# Mutating a minibinder against an SLT domain-containing protein

The starting design was a helical, 94-residue minibinder, and its target was a transglycosylase SLT domain-containing protein, or possibly one domain of it. All structures and binding outcomes here were computed, not measured.

Target sequence: MTTHATRKKRVAHGDTSERDPSVVPESSKSALREAMRLEKIPTTQFQDLLWIMAQESSGKVDARNSYSTARGLFQLLRNNYELNPNGADSFGNDVEECQGGIRYIRQRYHSAAKARKFWQRHHWYY

Starting binder: NKLYEKLKKMEDKLFDEMTEFFSYMRKKYANANEKKKDKAPYIKAELLDGFAKIQMKVLRGENASESKLKKIEKDIKELKKKLKSKWEDVKKEN

In silico complex, binder last:
């Protein structure tokens, strides 16, 4: 997962520059809720997943990274695209992009809370 | 399968080692000029691409043959060597 290697919005030493989840469009929030239902993720993880989505893409389905193959709402790397329901073809489909992100977070971090904590500690996640 | 469980542990350790290196680069380049800062994202992207391949091979390898699991083990060791090499290169920069 390419994270925020290109983020330039750090504002203070010792602080993480964080986007407010309110920047995420309602359509992407709705897609996240549906993906959580499909992936059987407890609703208690919604806020942490939304927070991560805000950091990775600002909730933009077409987000791209200039330094890597990271793509979509959760910025999956090309070698992880197969985690999406339809692989690379899932990009452009907001629900499927969320499913891929959920699967990656579960595989690497086990929960959204742990992924968020890692991000806040290390100023990105991957 | 014992080899498979070993691979999962090796993957986790590799993740931790990459995390240490990325933290090292962030600290080293905190006051560097823009040209030096520009190199770190490319190094990170290269290592993360290799790690993502390993993640998927390990995920797919739960029921794989011993021969395939040993190939995955070799791939992990190769990425660890690349990580160490990149780390030494960064240490040598002024």
């Amino acid at each position: 997962m390419t994270t925020h290697a290109t983020r330039k919005k750090r504002v203070a030493h010792g602080d993480t520059s964080e986007r407010d989840p309110s920047v995420v469009p309602e359509s992407s929030k709705s897609a996240l809720r549906e993906a959580m239902r499909l992936e059987k993720i407890p609703t208690t993880q919604f806020q942490d997943l939304l927070w991560i989505m805000a950091q990775e893409s600002s909730g933009k389905v077409d987000a791209r990274n200039s330094y890597s193959t990271a793509r979509g709402l959760f910025q999956l790397l090309r070698n992880n695209y197969e985690l999406n329901p339809n692989g690379a073809d899932s990009f452009g489909n907001d629900v499927e992009e969320c499913q891929g992100g959920i699967r990656y977070i579960r595989q690497r971090y086990h929960s959204a809370a742990k992924a968020r904590k890692f991000w806040q500690r290390h100023h990105w996640y991957y | 399968n014992k080899l498979y469980e070993k691979l999962k542990k090796m993957e986790d350790k590799l993740f931790d080692e990459m995390t240490e290196f990325f933290s090292y680069m962030r600290k080293k380049y905190a006051n560097a000029n823009e040209k030096k800062k520009d190199k770190a994202p490319y190094i990170k992207a290269e290592l993360l691409d290799g790690f993502a391949k390993i993640q998927m091979k390990v995920l797919r390898g739960e029921n794989a043959s011993e021969s395939k699991l040993k190939k995955i083990e070799k791939d992990i060791k190769e990425l660890k060597k690349k990580l160490k090499s990149k780390w030494e290169d960064v240490k040598k920069e002024n």

Two binder helices met the target. On the first, E11 and D12 formed salt bridges with target R108, while F15, T19 and F22 lay against a largely aromatic surface including target Y109, F118, H122 and Y126. The second ran from the target's Y67 loop, past its L77 and N79, to its Y104 and E82.

Each variant was compared with the parent sequence, the best design at that point. All mutations were in the binder.

## 1. P41→N/D49→E

In the second helix, P41 rested against target Y67 and D49 hydrogen-bonded to target N79. Changing both brought a large predicted gain, and the variant became the parent sequence.

N41 stayed beside Y67, which binder D38 and A45 now touched too. The longer E49 reached target T69 for a hydrogen bond and lay against L77. Extra reach may have helped, as may removing a proline from a helix, but the effects were not separated.

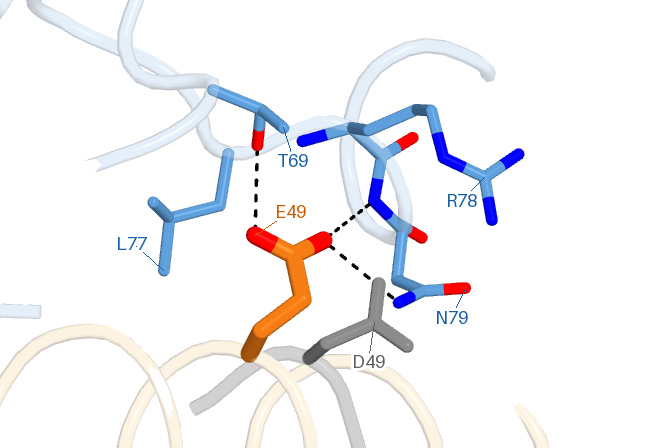
D49→E near target T69, L77, R78 and N79, with the old side chain gray, the new one orange and target residues blue. Dashes in these pictures mark polar contacts in a single prediction; only those that persist from model to model count as bonds in the text.

## 2. S23→D

S23, in the first helix, only grazed target H122. Predicted affinity increased with aspartate, which was carried forward.

D23 settled against the histidine and hydrogen-bonded to it. A carboxylate reaches farther than a serine hydroxyl and is a good acceptor for an imidazole, which probably explains the gain.

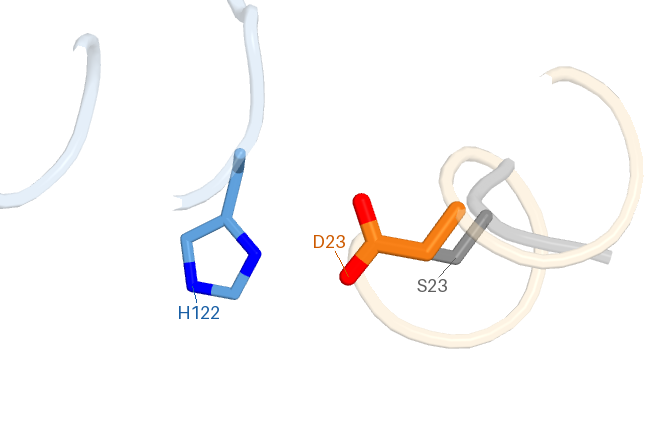
S23→D beside target H122.

## 3. A45→Y

The small A45 sat against target loop residues Y67 and S68. Tyrosine made a poorer predicted binder, so alanine stayed.

Y45 touched the same residues without adding a hydrogen bond. The helix may pass too close to this loop to house a ring comfortably.

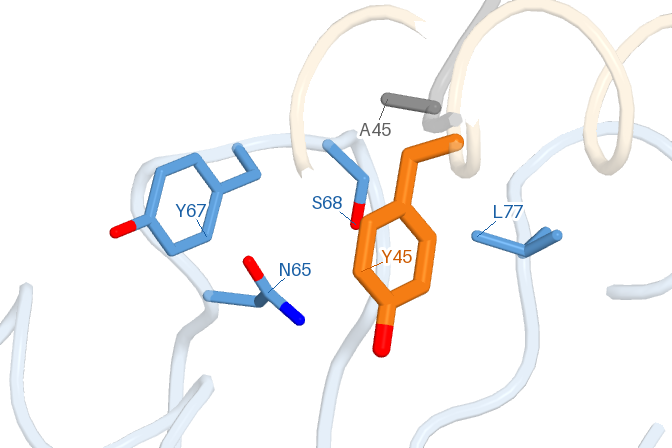
A45→Y among target N65, Y67, S68 and L77.

## 4. R60→K

R60 formed a salt bridge with target E82 at one end of the interface. Lysine was predicted to be harmless but no improvement, and was not adopted.

K60 preserved the bridge, suggesting that positive charge mattered more here than arginine's particular shape.

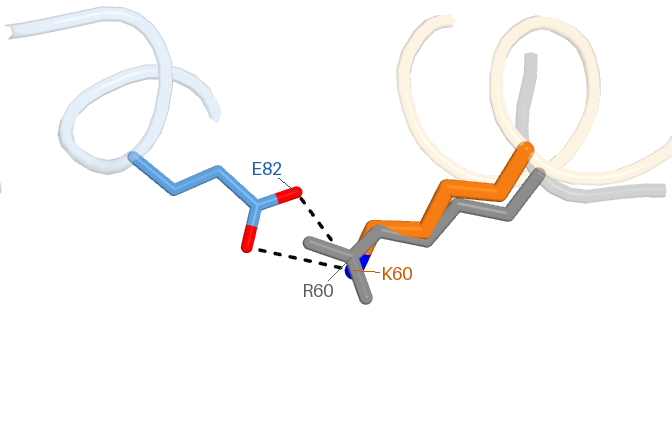
R60→K opposite target E82.

## 5. E34→Q/Q55→E

E34 had no lasting target contact, while Q55 lay against target Y104 and hydrogen-bonded to it. The pair was predicted to be helpful and entered the parent sequence.

E55 kept the Y104 contacts, adding a hydrogen bond to target N80 and a salt bridge with R108. Binder R26 and A52 also gained hydrogen bonds, to the target's H122 backbone and N80 respectively. Since Q34 merely brushed target Y67, the new charge pair was the likelier cause.

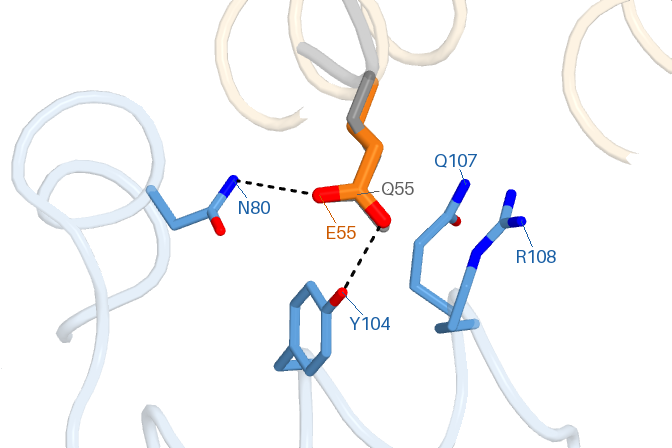
Q55→E among target N80, Y104, Q107 and R108.

## 6. A52→L/R60→H

A52 nestled against target L77 and N79, its backbone bonded to N80, and R60 paired with target E82. The result was a large predicted loss, and the variant was dropped.

No reliable binding arrangement emerged, so new contacts could not be read. Leucine may have crowded a tight spot, and the mostly neutral histidine would be a weak partner for E82.

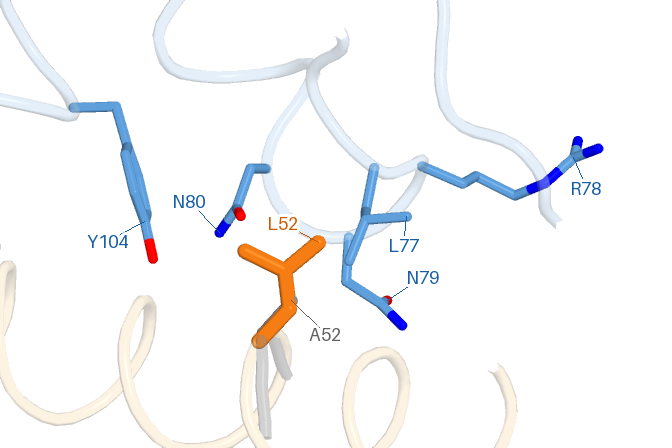
A52→L overlaid on the parent's pose, with target L77, R78, N79, N80 and Y104.

## 7. N41→S

N41 leaned on target Y67. With serine, predicted affinity was essentially unchanged, and the parent sequence stood.

S41 still touched the ring, so this contact apparently did not require asparagine's amide.

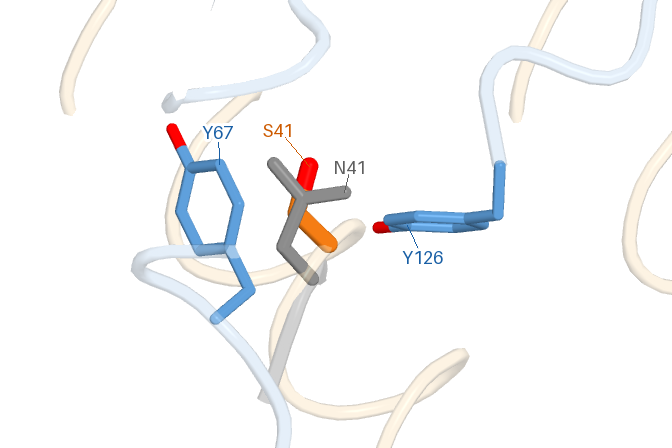
N41→S with target Y67 and Y126.

## 8. D23→V/A45→Q

D23 hydrogen-bonded to target H122, and A45 lay against target Y67 and S68. Predicted affinity decreased, and neither mutation was kept.

V23 could not form that bond and only skimmed H122 and Y126. Q45 kept alanine's neighbours, but nearby binder E49 lost its bonds to the target backbone at R78 and N79. Either the missing acceptor or the extra bulk could have been responsible.

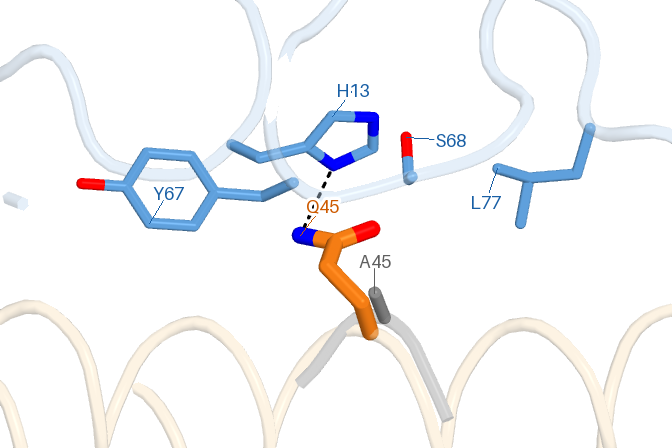
A45→Q with target H13, Y67, S68 and L77.

## 9. D38→M

D38 both touched target Y67 and hydrogen-bonded to it. Methionine proved neutral in the prediction and was left behind.

M38 held the contact without the bond. Perhaps its nonpolar surface compensated, or the bond was worth little.

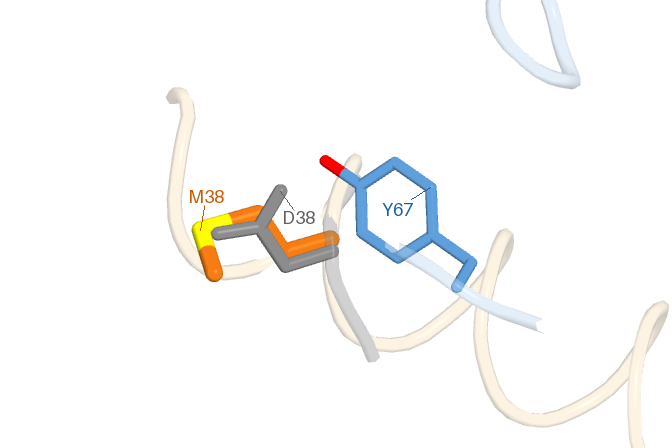
D38→M beside target Y67.

## 10. T19→N/E49→R

T19 rested against target F118 and H122. In the current parent, E49 hydrogen-bonded to target T69, N79 and the backbone of R78 and N79. This variant was a far poorer predicted binder and was discarded.

Its position on the target could not be modelled with confidence. Arginine cannot accept hydrogen bonds as a carboxylate does, and asparagine lacks threonine's methyl group for the aromatic surface, so both were plausible culprits.

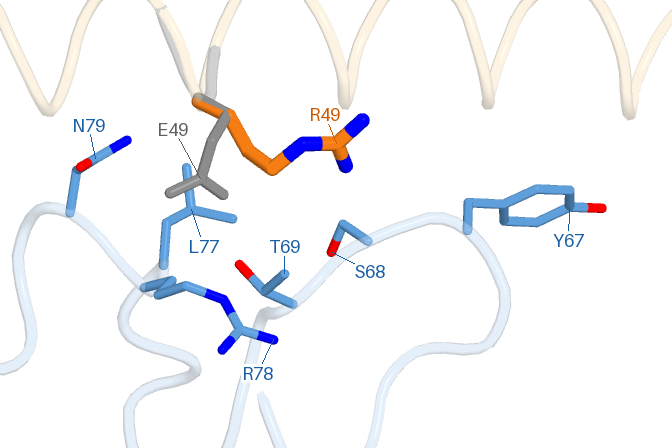
E49→R overlaid on the parent's pose, with target Y67, S68, T69, L77, R78 and N79.

## 11. F15→W/A52→K

F15 sat among target R108, Y109 and F118, and A52 lay close to target L77, N79 and N80. Predicted affinity fell sharply, leaving the parent in place.

W15 additionally reached target W124, and K52 hydrogen-bonded to target Y104, but binder E49 lost its hold on R78. The larger side chains may have disturbed a close fit despite making new contacts.

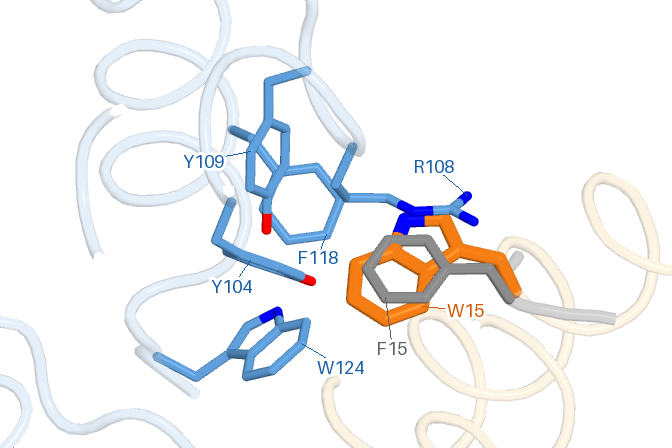
F15→W among target Y104, R108, Y109, F118 and W124.

## 12. K27→R/Y42→F

K27, in the first helix, made no steady contact, while Y42 in the second lay against target Y67. Together the mutations were predicted to be harmless, with no gain to carry forward.

R27 stayed off the target and F42 kept the ring contact, suggesting that the hydroxyl of Y42 was dispensable.

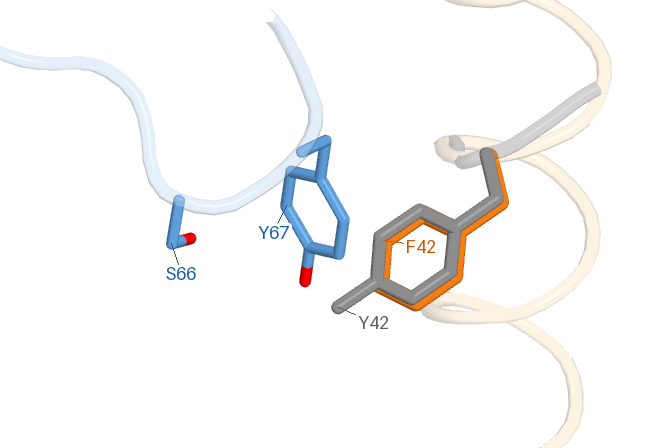
Y42→F with target S66 and Y67.

## 13. D23→A/F51→Y

D23 was bonded to target H122, and F51 rested against target R108. A large predicted loss followed, and the pair was set aside.

A23 no longer engaged the target, Y51 hardly met R108, and binder E11 lost its salt bridge with that arginine. Weakening both sites at once probably explains the size of the drop.

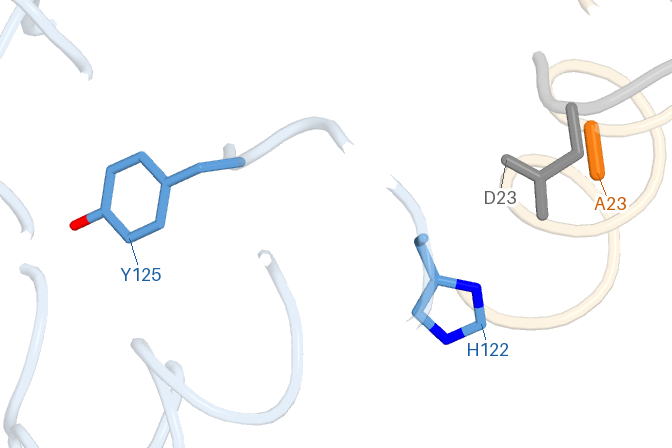
D23→A with target H122 and Y125.

## 14. F15→I/M56→A

F15 contacted target R108, Y109 and F118, while M56 stretched across target N80, E82 and L83. Shrinking both was predicted to be very harmful, so neither change was retained.

The binder shifted. I15 moved toward target H122, W124 and Y126, A56 lost methionine's partners, and binder E11 and D12 lost their bridges to R108. The original side chains may have kept the helices seated.

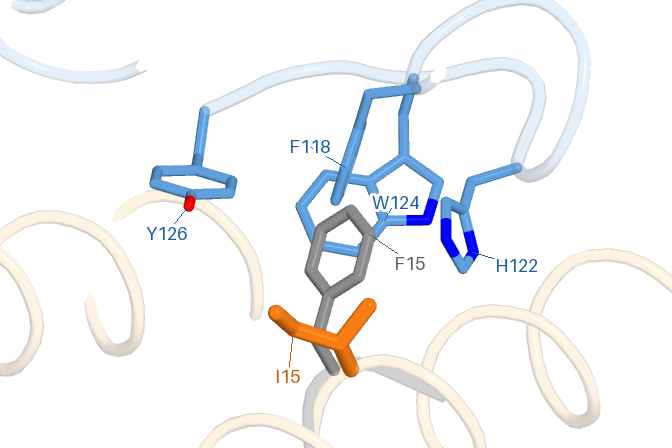
F15→I with the old binder overlaid on the new pose, near target F118, H122, W124 and Y126.

## 15. N41→T/A52→R

N41 touched target Y67, and A52 fitted against target L77 and N79. The variant was a poorer predicted binder and went no further.

T41 kept its contact. R52 hydrogen-bonded to target N80 and Y104 but brought positive charge close to target R108. Repulsion may have contributed, though bulk would better explain why every variant enlarging position 52 lost ground. Each also carried a second mutation.

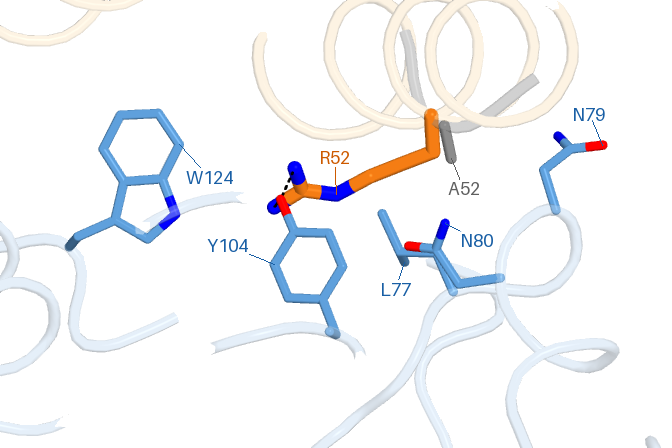
A52→R among target L77, N79, N80, Y104 and W124.

## 16. K27→N/E55→Q

K27 had no stable partner on the target, whereas E55 engaged target N80, Y104 and R108. Predicted affinity decreased, and the parent was retained.

Q55 held on to Y104 but gave up the N80 bond and the R108 salt bridge. With N27 still off the target, this mirrored variant 5 and strengthened the case for an acid at 55.

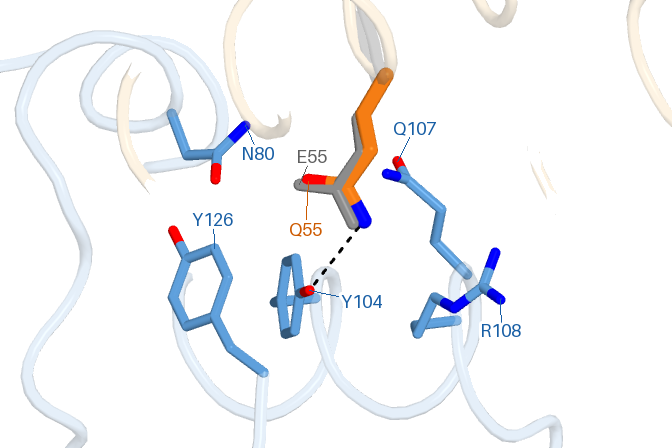
E55→Q with target N80, Y104, Q107, R108 and Y126.

## 17. N41→W/M56→I

N41 lay beside target Y67, and M56 covered target N80, E82 and L83. These mutations produced a predicted loss and were not kept.

Both new residues had the same neighbours as before, while binder E49 moved from target R78 toward T69 and L77. The contacts gave no clear explanation.

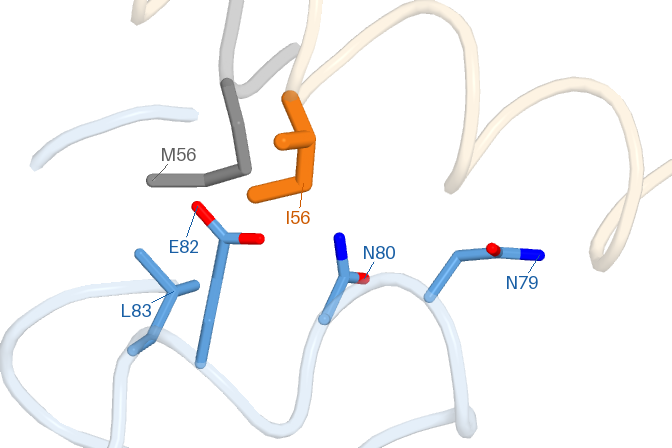
M56→I with target N79, N80, E82 and L83.

## 18. L59→I/R60→D

L59 made glancing contact with target L83, and R60 was bridged to target E82. Predicted affinity dropped steeply, and the variant was rejected.

The model could not place this binder reliably. Aspartate would turn attraction to E82 into repulsion, a likely cause, although a contribution from I59 could not be excluded.

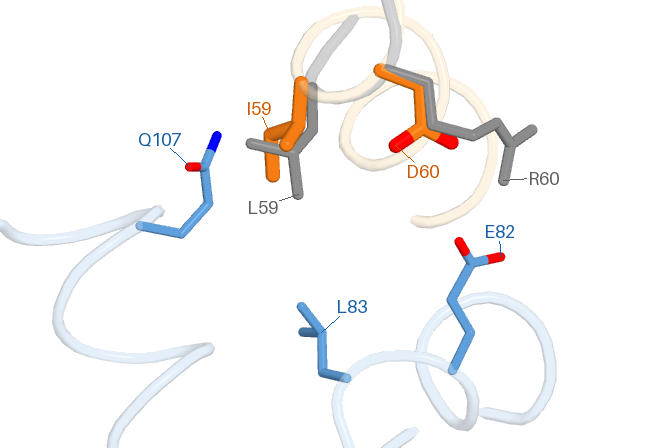
L59→I/R60→D overlaid on the parent's pose, with target E82, L83 and Q107.

## The resulting design

The best design was variant 5, which carried S23→D/E34→Q/P41→N/D49→E/Q55→E. It was a far better predicted binder than the start, with a confidently modelled interface.

Final binder: NKLYEKLKKMEDKLFDEMTEFFDYMRKKYANANQKKKDKANYIKAELLEGFAKIEMKVLRGENASESKLKKIEKDIKELKKKLKSKWEDVKKEN

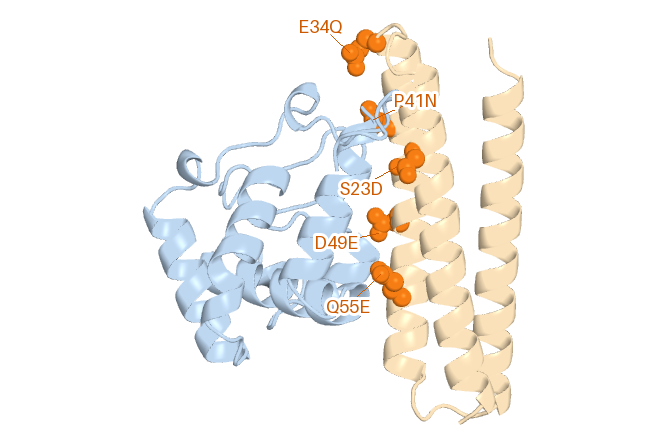
The final complex, with the target pale blue, the binder pale orange and side chains that differ from the start as orange spheres.

## What this target wants

The predictions favor well-placed acids on the binder: aspartate at 23 for target H122, glutamate at 49 for T69 and the R78–N79 stretch, and glutamate at 55 for N80, Y104 and R108. Binder E11 and D12 also paired with R108. Opposite target E82, position 60 did equally well with arginine or lysine.

Between these polar contacts, the predictions favor keeping binder F15, T19, F51 and M56, with small alanines at 45 and 52 where the helix runs close to the target. Around target Y67, binder positions 38, 41 and 42 tolerated methionine, serine and phenylalanine respectively.

They argue against bulk at 45 or 52, resizing 15 or 56, removing the acids at 23, 49 or 55, and losing the positive charge at 60. Only the preferences at 23, 45 and the tolerated swaps at 38, 41 and 60 had support from single mutations, so the rest are less certain.